# Designing an antibody against an Asp23/Gls24 family protein

A phenylalanine on a strand, near a helix bearing several charged side chains, marks the binding site on this target, an Asp23/Gls24 family envelope stress response protein from Bacillota. The binder is an antibody Fv.

Target sequence: MADYIYIKNYSRSGEIGISRRVFEQIVSDAVSRVSGASISPTTAKKMPFNLNSPIKIFFRIDGSVEIKISIILKKGVNSDKVCLAIQEEVARSITAYTESVPFQIELKVASFA

Starting design: VH: QVQLVQSGAEVKKPGSSVKVSCKASGGTFRLSIISWVRQAPGQGLEWMGWIFHLLRKANYAQKFQGRVIITADESSNTAYMELNSLKSEDTAVYYCAKSPDENSRFKFTFGEIALEIWGQGTMVTVSS VL: DIVLTQTPLSLPVSLGDQASISCRSSQSLLGSNGNSQLHWYLQKPGQSPKLLIYKASNRASGVPDRFSGSGSGTDFTLKISRVEAEDLGVYFCSQSLYTPQITFGAGTKLELK

Predicted structure:
């Protein structure tokens, strides 16, 4: 898997590399700003290749980013509103950081708590 | 169905400005990209810029950089295009257009800019 | 600076004819997921443009199956298997790579002989 995505810095010559770990932090922080949801905890049992990660970031060869997020919703919330708010906040955060990099967000509601 | 309704025709003098509105109805506008395209009489289509409504972040065609301002009002589902320092060559029909929205509560895609839904157009005439 | 060259600029037909319109791009239009970012629009007299084909070969909603798009990268074709009166007008190709820039071809006028 690629460890970085590169974006063109139009105000300076060259490109800026953004690591998968930085992307994960951007997504995690964005979800944390939405009330009524949280990122699913990692299972206690370790799996090879981070197969149990609640945030999965895939850097595609064409320069696009695929983002898969596993969340827990609080009982009693309007799930439609909360999920849309998560998408908006993640999209806002990614766009603010990368400007025009194409991306796709996929949410999975793992449980209610 | 989402519909885009634009403000009415305008007649302007050279050197003035025009601001055209584009209101969406029948759906959410927040995660949409809205483009502005113009067409001079008897001519082809010319892209002017787009705006991502959520962030009110606009991108402009190089030809219009510095003369066009594209804005959005999220609360009213309305986008605006303002063209300054009008010349007779700016006489055209101005369209707003919305990109496809394959979004759902579980999936969102950014970066696709096909112009699926078009406003009715706004004729702007610039004459001495 | 992507230039789209349409041929022909005028295409006289009889109703029931097959019609074929070409669009050539100065640069490759392959984007994310391998889709070409090339779109086709029809503008009937006195009307706004309408999307016919997106990403080279996908028909937009409500577009009859007599319209088909093909091609990849730099060379694209729009075909109409049997021209009907409602198909007359000006056809534009357009590109929308990941960047914020959109360009249009000059148009092809489909008209009766």
């Amino acid at each position: 898997m690629a460890d970085y995505i590169y974006i063109k810095n139009y105000s300076r010559s060259g490109e800026i590399g953004i690591s998968r770990r930085v992307f994960e932090q951007i997504v995690s922080d964005a979800v944390s700003r939405v009330s009524g949801a949280s990122i699913s905890p990692t299972t206690a049992k370790k799996m090879p290749f981070n197969l149990n990660s609640p945030i999965k970031i895939f850097f595609r060869i064409d320069g696009s980013v695929e983002i898969k997020i596993s969340i827990i919703l609080k009982k009693g919330v309007n799930s439609d509103k909360v999920c849309l708010a998560i998408q908006e906040e993640v999209a806002r955060s990614i766009t603010a950081y990368t400007e025009s990099v194409p991306f796709q967000i996929e949410l999975k509601v793992a449980s209610f708590a | 169905q989402v519909q885009l309704v634009q403000s009415g025709a305008e007649v302007k003098k050279p050197g003035s400005s025009v601001k055209v509105s584009c209101k969406a109805s029948g759906g959410t506008f927040r995660l949409s990209i809205i483009s502005w395209v113009r067409q001079a009489p008897g001519q082809g289509l010319e892209w002017m810029g787009w705006i991502f409504h959520l962030l009110r972040k606009a991108n402009y065609a190089q030809k219009f950089q510095g003369r066009v301002i594209i804005t959005a009002d999220e609360s009213s589902n309305t986008a605006y295009m303002e063209l300054n320092s009008l010349k007779s060559e700016d006489t055209a029909v101005y369209y707003c257009a919305k990109s496809p929205d394959e979004n759902s509560r579980f999936k969102f895609t950014f970066g696709e800019i096909a112009l699926e839904i078009w406003g009715q157009g706004t004729m702007v005439t610039v004459s001495s | 600076d992507i230039v789209l060259t349409q041929t022909p600029l005028s295409l006289p037909v009889s109703l029931g004819d097959q019609a074929s319109i070409s669009c050539r791009s100065s640069q490759s239009l392959l984007g994310s997921n391998g889709n070409s970012q090339l779109h086709w629009y029809l503008q009937k007299p006195g009307q706004s443009p309408k999307l016919l084909i997106y990403k080279a070969s996908n028909r937009a909603s409500g577009v009859p199956d007599r319209f088909s798009g093909s091609g990849s990268g730099t060379d694209f074709t729009l075909k109409i298997s049997r021209v009907e009166a409602e198909d007359l007008g000006v056809y534009f190709c357009s590109q929308s790579l990941y960047t914020p820039q959109i360009t249009f071809g000059a148009g092809t006028k489909l008209e009766l002989k």

All structures and outcomes here are computed predictions, untested by experiment. Binder residues carry H: or L: for the heavy or light chain, target residues have no prefix, and numbering is sequential along each chain. Each trial alters the parent, the best design so far.

At the start, CDR-H3 pairs its backbone with the target strand at F103, I105 and L107. CDR-H1 and CDR-H2 meet the helix around E88 and R92, while the light chain reaches D62 and P102.

## Trial 1

What does H:F110->I do in CDR-H3?

Result: The variant is predicted to bind more weakly, and the parent stays. H:F110 rests against S100 and F103 and makes a backbone hydrogen bond with F103. With isoleucine, the antibody cannot be placed reliably. The smaller, branched side chain may be a poor replacement for a flat ring.

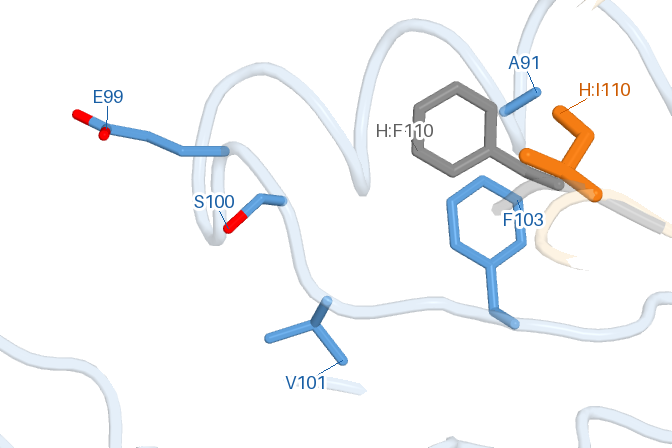
H:F110->I is shown near S100 and F103, with the old side chain gray, the new one orange and target residues blue. Only one of the repeated predictions is pictured each time, with dashes for its possible hydrogen bonds; the text goes by what most predictions agree on, which may be fewer bonds.

## Trial 2

How does H:K107->L/H:F110->L fare in the same loop?

Result: It scores below the parent and is dropped. In the parent, H:K107 lies against Q104, and H:F110 against S100 and F103. The variant has no dependable pose, and either substitution could be responsible.

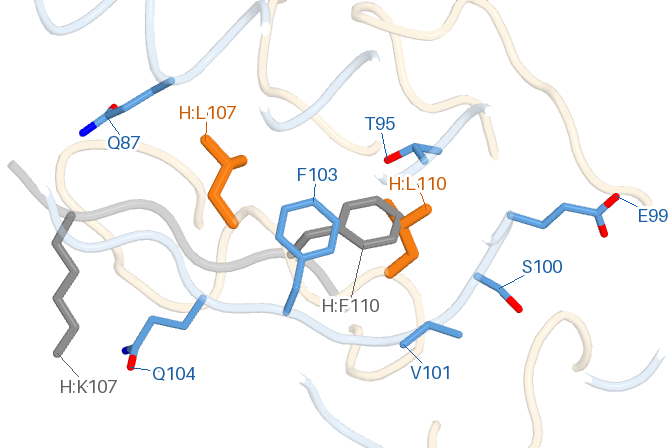
H:K107->L/H:F110->L is overlaid on the parent's pose near S100, F103 and Q104.

## Trial 3

What follows from H:L54->Y in CDR-H2?

Result: Tyrosine is predicted to weaken binding, so leucine stays. H:L54 sits against E88 and R92 on the helix. The larger ring may not fit there, though the variant's placement is too uncertain to tell.

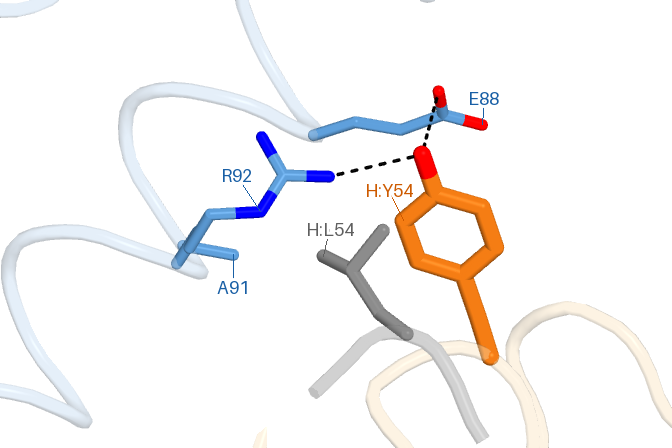
H:L54->Y is shown beside E88, A91 and R92.

## Trial 4

What is the effect of L:L97->R/L:T99->L in CDR-L3?

Result: This design is a better predicted binder and becomes the parent. Neither old residue contacts the target steadily. Now L:R97 hydrogen-bonds to the backbone of D62 and L:L99 grazes S100, while L:Y98 loses contact with P102. Arginine's long reach and hydrogen-bond donors plausibly suit the D62 loop, but neither substitution is tested alone.

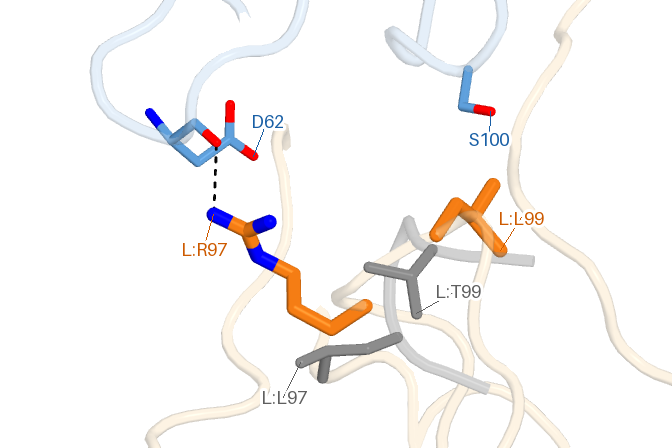
L:L97->R/L:T99->L is shown with D62 and S100.

## Trial 5

How does H:L55->I/L:Y98->F, in CDR-H2 and CDR-L3, compare with the parent?

Result: It is predicted to bind more tightly, and both substitutions carry forward. H:I55 lies against R92 and T95 just as leucine does, and neither ring at L:98 holds a steady contact. Elsewhere, H:W50 comes to rest on S100. These contacts do not clearly explain the gain or assign it to either substitution.

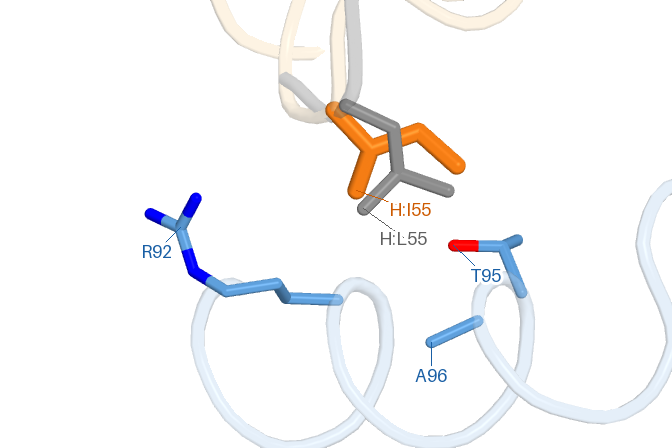
H:L55->I is shown beside R92, T95 and A96.

## Trial 6

What happens with H:F108->L/H:F110->I in CDR-H3?

Result: The pair scores far below the parent and is discarded. H:L108 keeps Q87 and I105 but gives up A91 and F103. H:I110 keeps F103 but loses T95, S100 and V101, all touched by H:F110 in this parent. Helix contacts also shift, with CDR-H1 packing lost at E88. Both backbone hydrogen bonds survive, suggesting that strand pairing needs side-chain packing to support it.

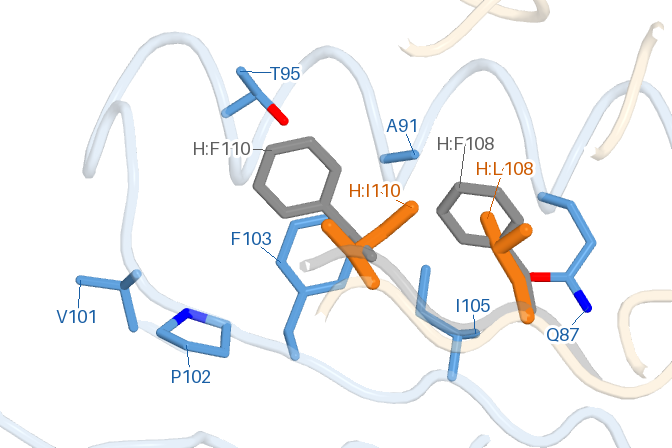
H:F108->L/H:F110->I is shown with Q87, A91, T95, V101, F103 and I105.

## Trial 7

How does a larger ring, H:F108->W, affect the design?

Result: Tryptophan makes a poorer predicted binder and is not kept. It retains the contacts with A91, F103 and I105, including the backbone hydrogen bond, but loses Q87. Its bulk may sit awkwardly between helix and strand.

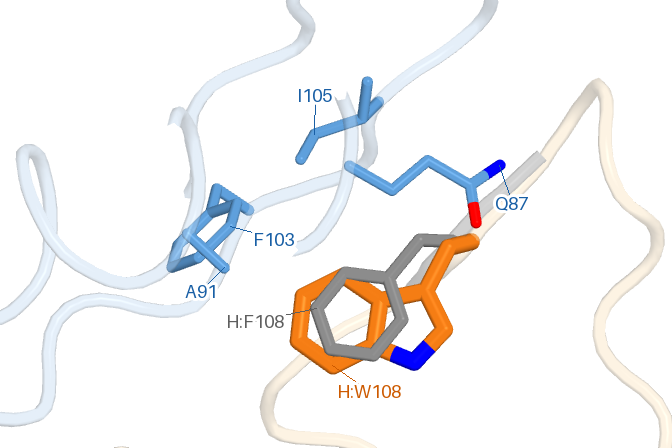
H:F108->W is shown among Q87, A91, F103 and I105.

## Trial 8

What does H:F108->L do alone?

Result: Predicted binding is about unchanged, and the parent stays. Leucine holds Q87, I105 and the backbone hydrogen bond while losing A91 and F103. CDR-H1 packing on E88 also goes, perhaps offset by H:I55 reaching A91 and by H:L31 and H:R105 reaching L84. This tolerance points to H:F110->I, alone or in combination, as the source of the large drop in trial 6.

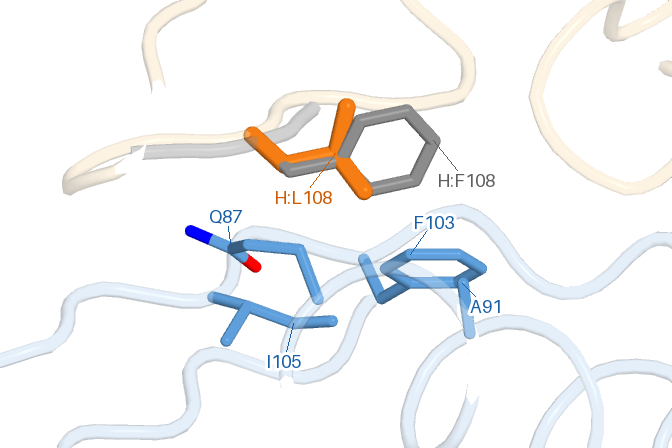
H:F108->L is shown among Q87, A91, F103 and I105.

## Trial 9

What comes of H:I33->R/H:R105->P, in CDR-H1 and CDR-H3?

Result: The pair is predicted to weaken binding and is set aside. Neither residue at H:33 engages the target steadily. H:P105 still touches D80, keeps the hydrogen bond from its backbone to Q87 and adds L84, but cannot form arginine's salt bridge with D80. Losing that charge pair is a plausible cost, although CDR-H1 packing on E88 also disappears and H:R33 may contribute.

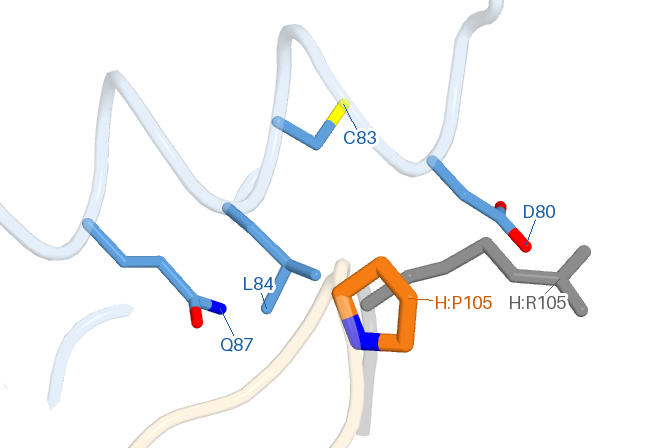
H:R105->P is shown with D80, C83, L84 and Q87.

## Trial 10

How does the design respond to H:T109->D in CDR-H3?

Result: It is predicted to bind far more weakly, so threonine remains. H:T109 hydrogen-bonds to Q104, whereas the aspartate variant settles into no reliable pose. Threonine favors extended strands, while aspartate suits them poorly and adds a charge, so the pairing may be disrupted.

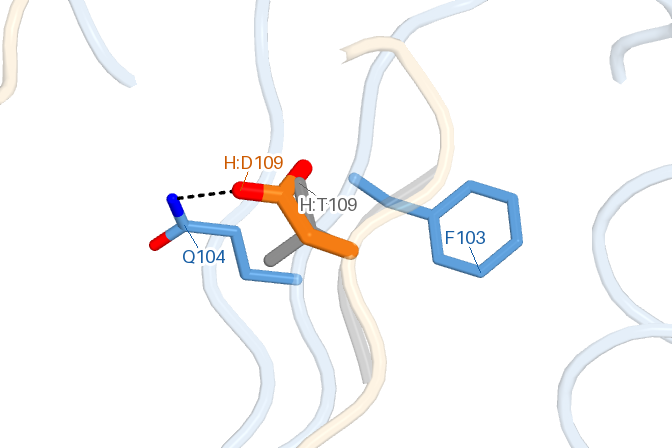
H:T109->D is shown beside F103 and Q104.

## Trial 11

What do the added hydroxyls of H:F106->Y/H:F110->Y do in CDR-H3?

Result: The variant is a far poorer predicted binder, and the parent stands. The backbone hydrogen bonds to L107 and F103 persist. H:Y110 still touches V101 and F103 but loses T95 and S100, and H:R30 no longer rests against E88. A hydroxyl may be hard to accommodate at H:110, but the effect of H:Y106 cannot be separated out.

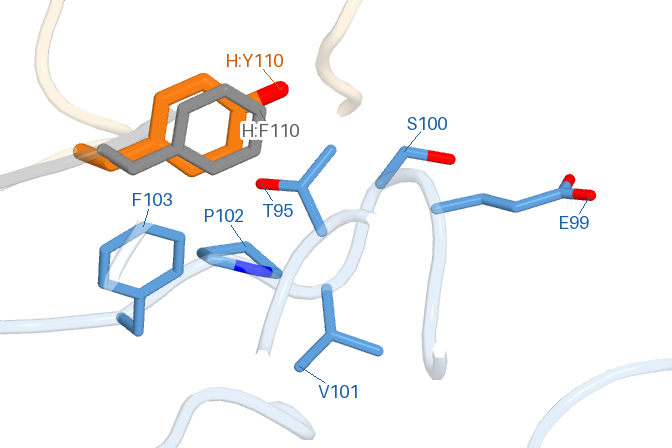
H:F110->Y is shown with T95, S100, V101 and F103.

## Trial 12

What is the effect of H:N103->R in CDR-H3?

Result: Arginine is predicted to strengthen binding, and this design becomes the parent. Asparagine makes no lasting contact, whereas H:R103 forms a salt bridge with D80, lies along L84 and Q87, and hydrogen-bonds to Q87. Nearby, H:R105 gains C83 and H:F106 gains V109. The long side chain appears to cover the helix surface while bringing a positive charge to the acidic D80.

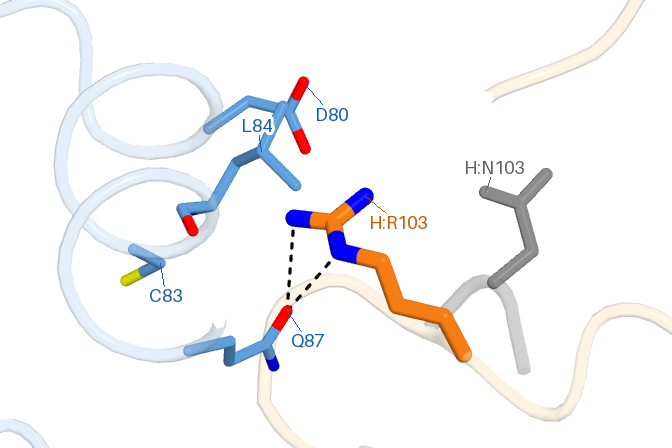
H:N103->R is shown with D80, C83, L84 and Q87.

## Trial 13

How does H:K57->R fare in CDR-H2?

Result: It scores about level with the parent, which is retained. Lysine's salt bridge with E99 gives way to simple packing against that residue, while H:R103 gains a hydrogen bond to the backbone of D80. The changes may roughly cancel.

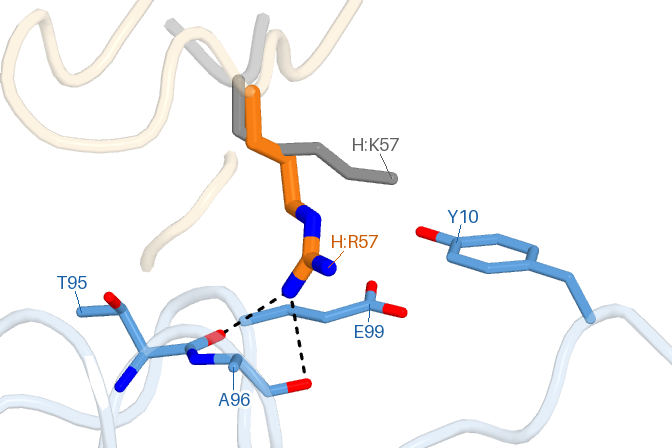
H:K57->R is shown near Y10, T95, A96 and E99.

## Trial 14

What follows from H:F52->W/H:F106->Y, in CDR-H2 and CDR-H3?

Result: The variant is predicted to bind more weakly and is not kept. H:W52 keeps T95 and adds F103. H:Y106 keeps C83 and its backbone hydrogen bond but stops packing against L107 and V109. Elsewhere, H:W50 loses S100, H:F110 loses T95, and H:R103 trades packing on Q87 for a salt bridge with E88. Tryptophan may crowd its neighbors, or the hydroxyl may suit a nonpolar patch poorly. Neither is tested alone.

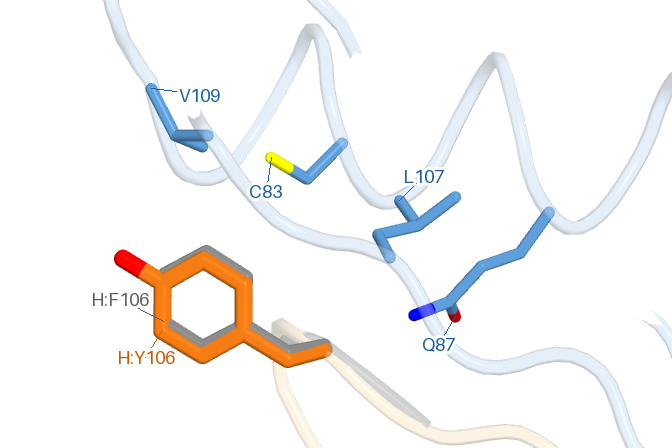
H:F106->Y is shown with C83, Q87, L107 and V109.

## The best design

The design from trial 12 is the best overall and scores far above the start. It carries H:L55->I/H:N103->R/L:L97->R/L:Y98->F/L:T99->L.

Final design: VH: QVQLVQSGAEVKKPGSSVKVSCKASGGTFRLSIISWVRQAPGQGLEWMGWIFHLIRKANYAQKFQGRVIITADESSNTAYMELNSLKSEDTAVYYCAKSPDERSRFKFTFGEIALEIWGQGTMVTVSS VL: DIVLTQTPLSLPVSLGDQASISCRSSQSLLGSNGNSQLHWYLQKPGQSPKLLIYKASNRASGVPDRFSGSGSGTDFTLKISRVEAEDLGVYFCSQSRFLPQITFGAGTKLELK

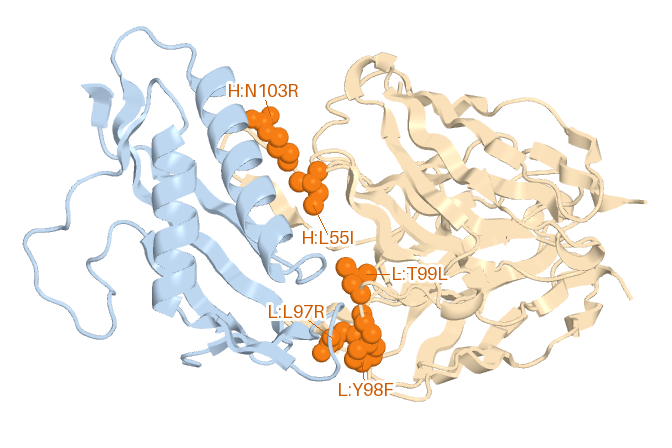
The final complex is shown with the target pale blue, the binder pale orange and side chains that differ from the start as orange spheres.

## What this target wants

The predictions favor a CDR-H3 that pairs with the target strand through H:106, H:108 and H:110 and covers the adjoining surface with nonpolar side chains. Phenylalanine is the best tested residue at H:110, H:108 accepts phenylalanine or leucine, and threonine suits H:109 opposite Q104.

Along the helix, they favor arginine near D80, at H:103 and probably H:105, with aliphatic residues at H:54 and H:55 against R92. Lysine or arginine serves at H:57. Arginine at L:97 reaches the D62 loop, though its support comes from a paired substitution.

The predictions disfavor isoleucine at H:110, aspartate at H:109, tryptophan at H:108 and tyrosine at H:54. On the weaker evidence of paired substitutions, they also argue against proline at H:105, tyrosine at H:106, and leucine or tyrosine at H:110.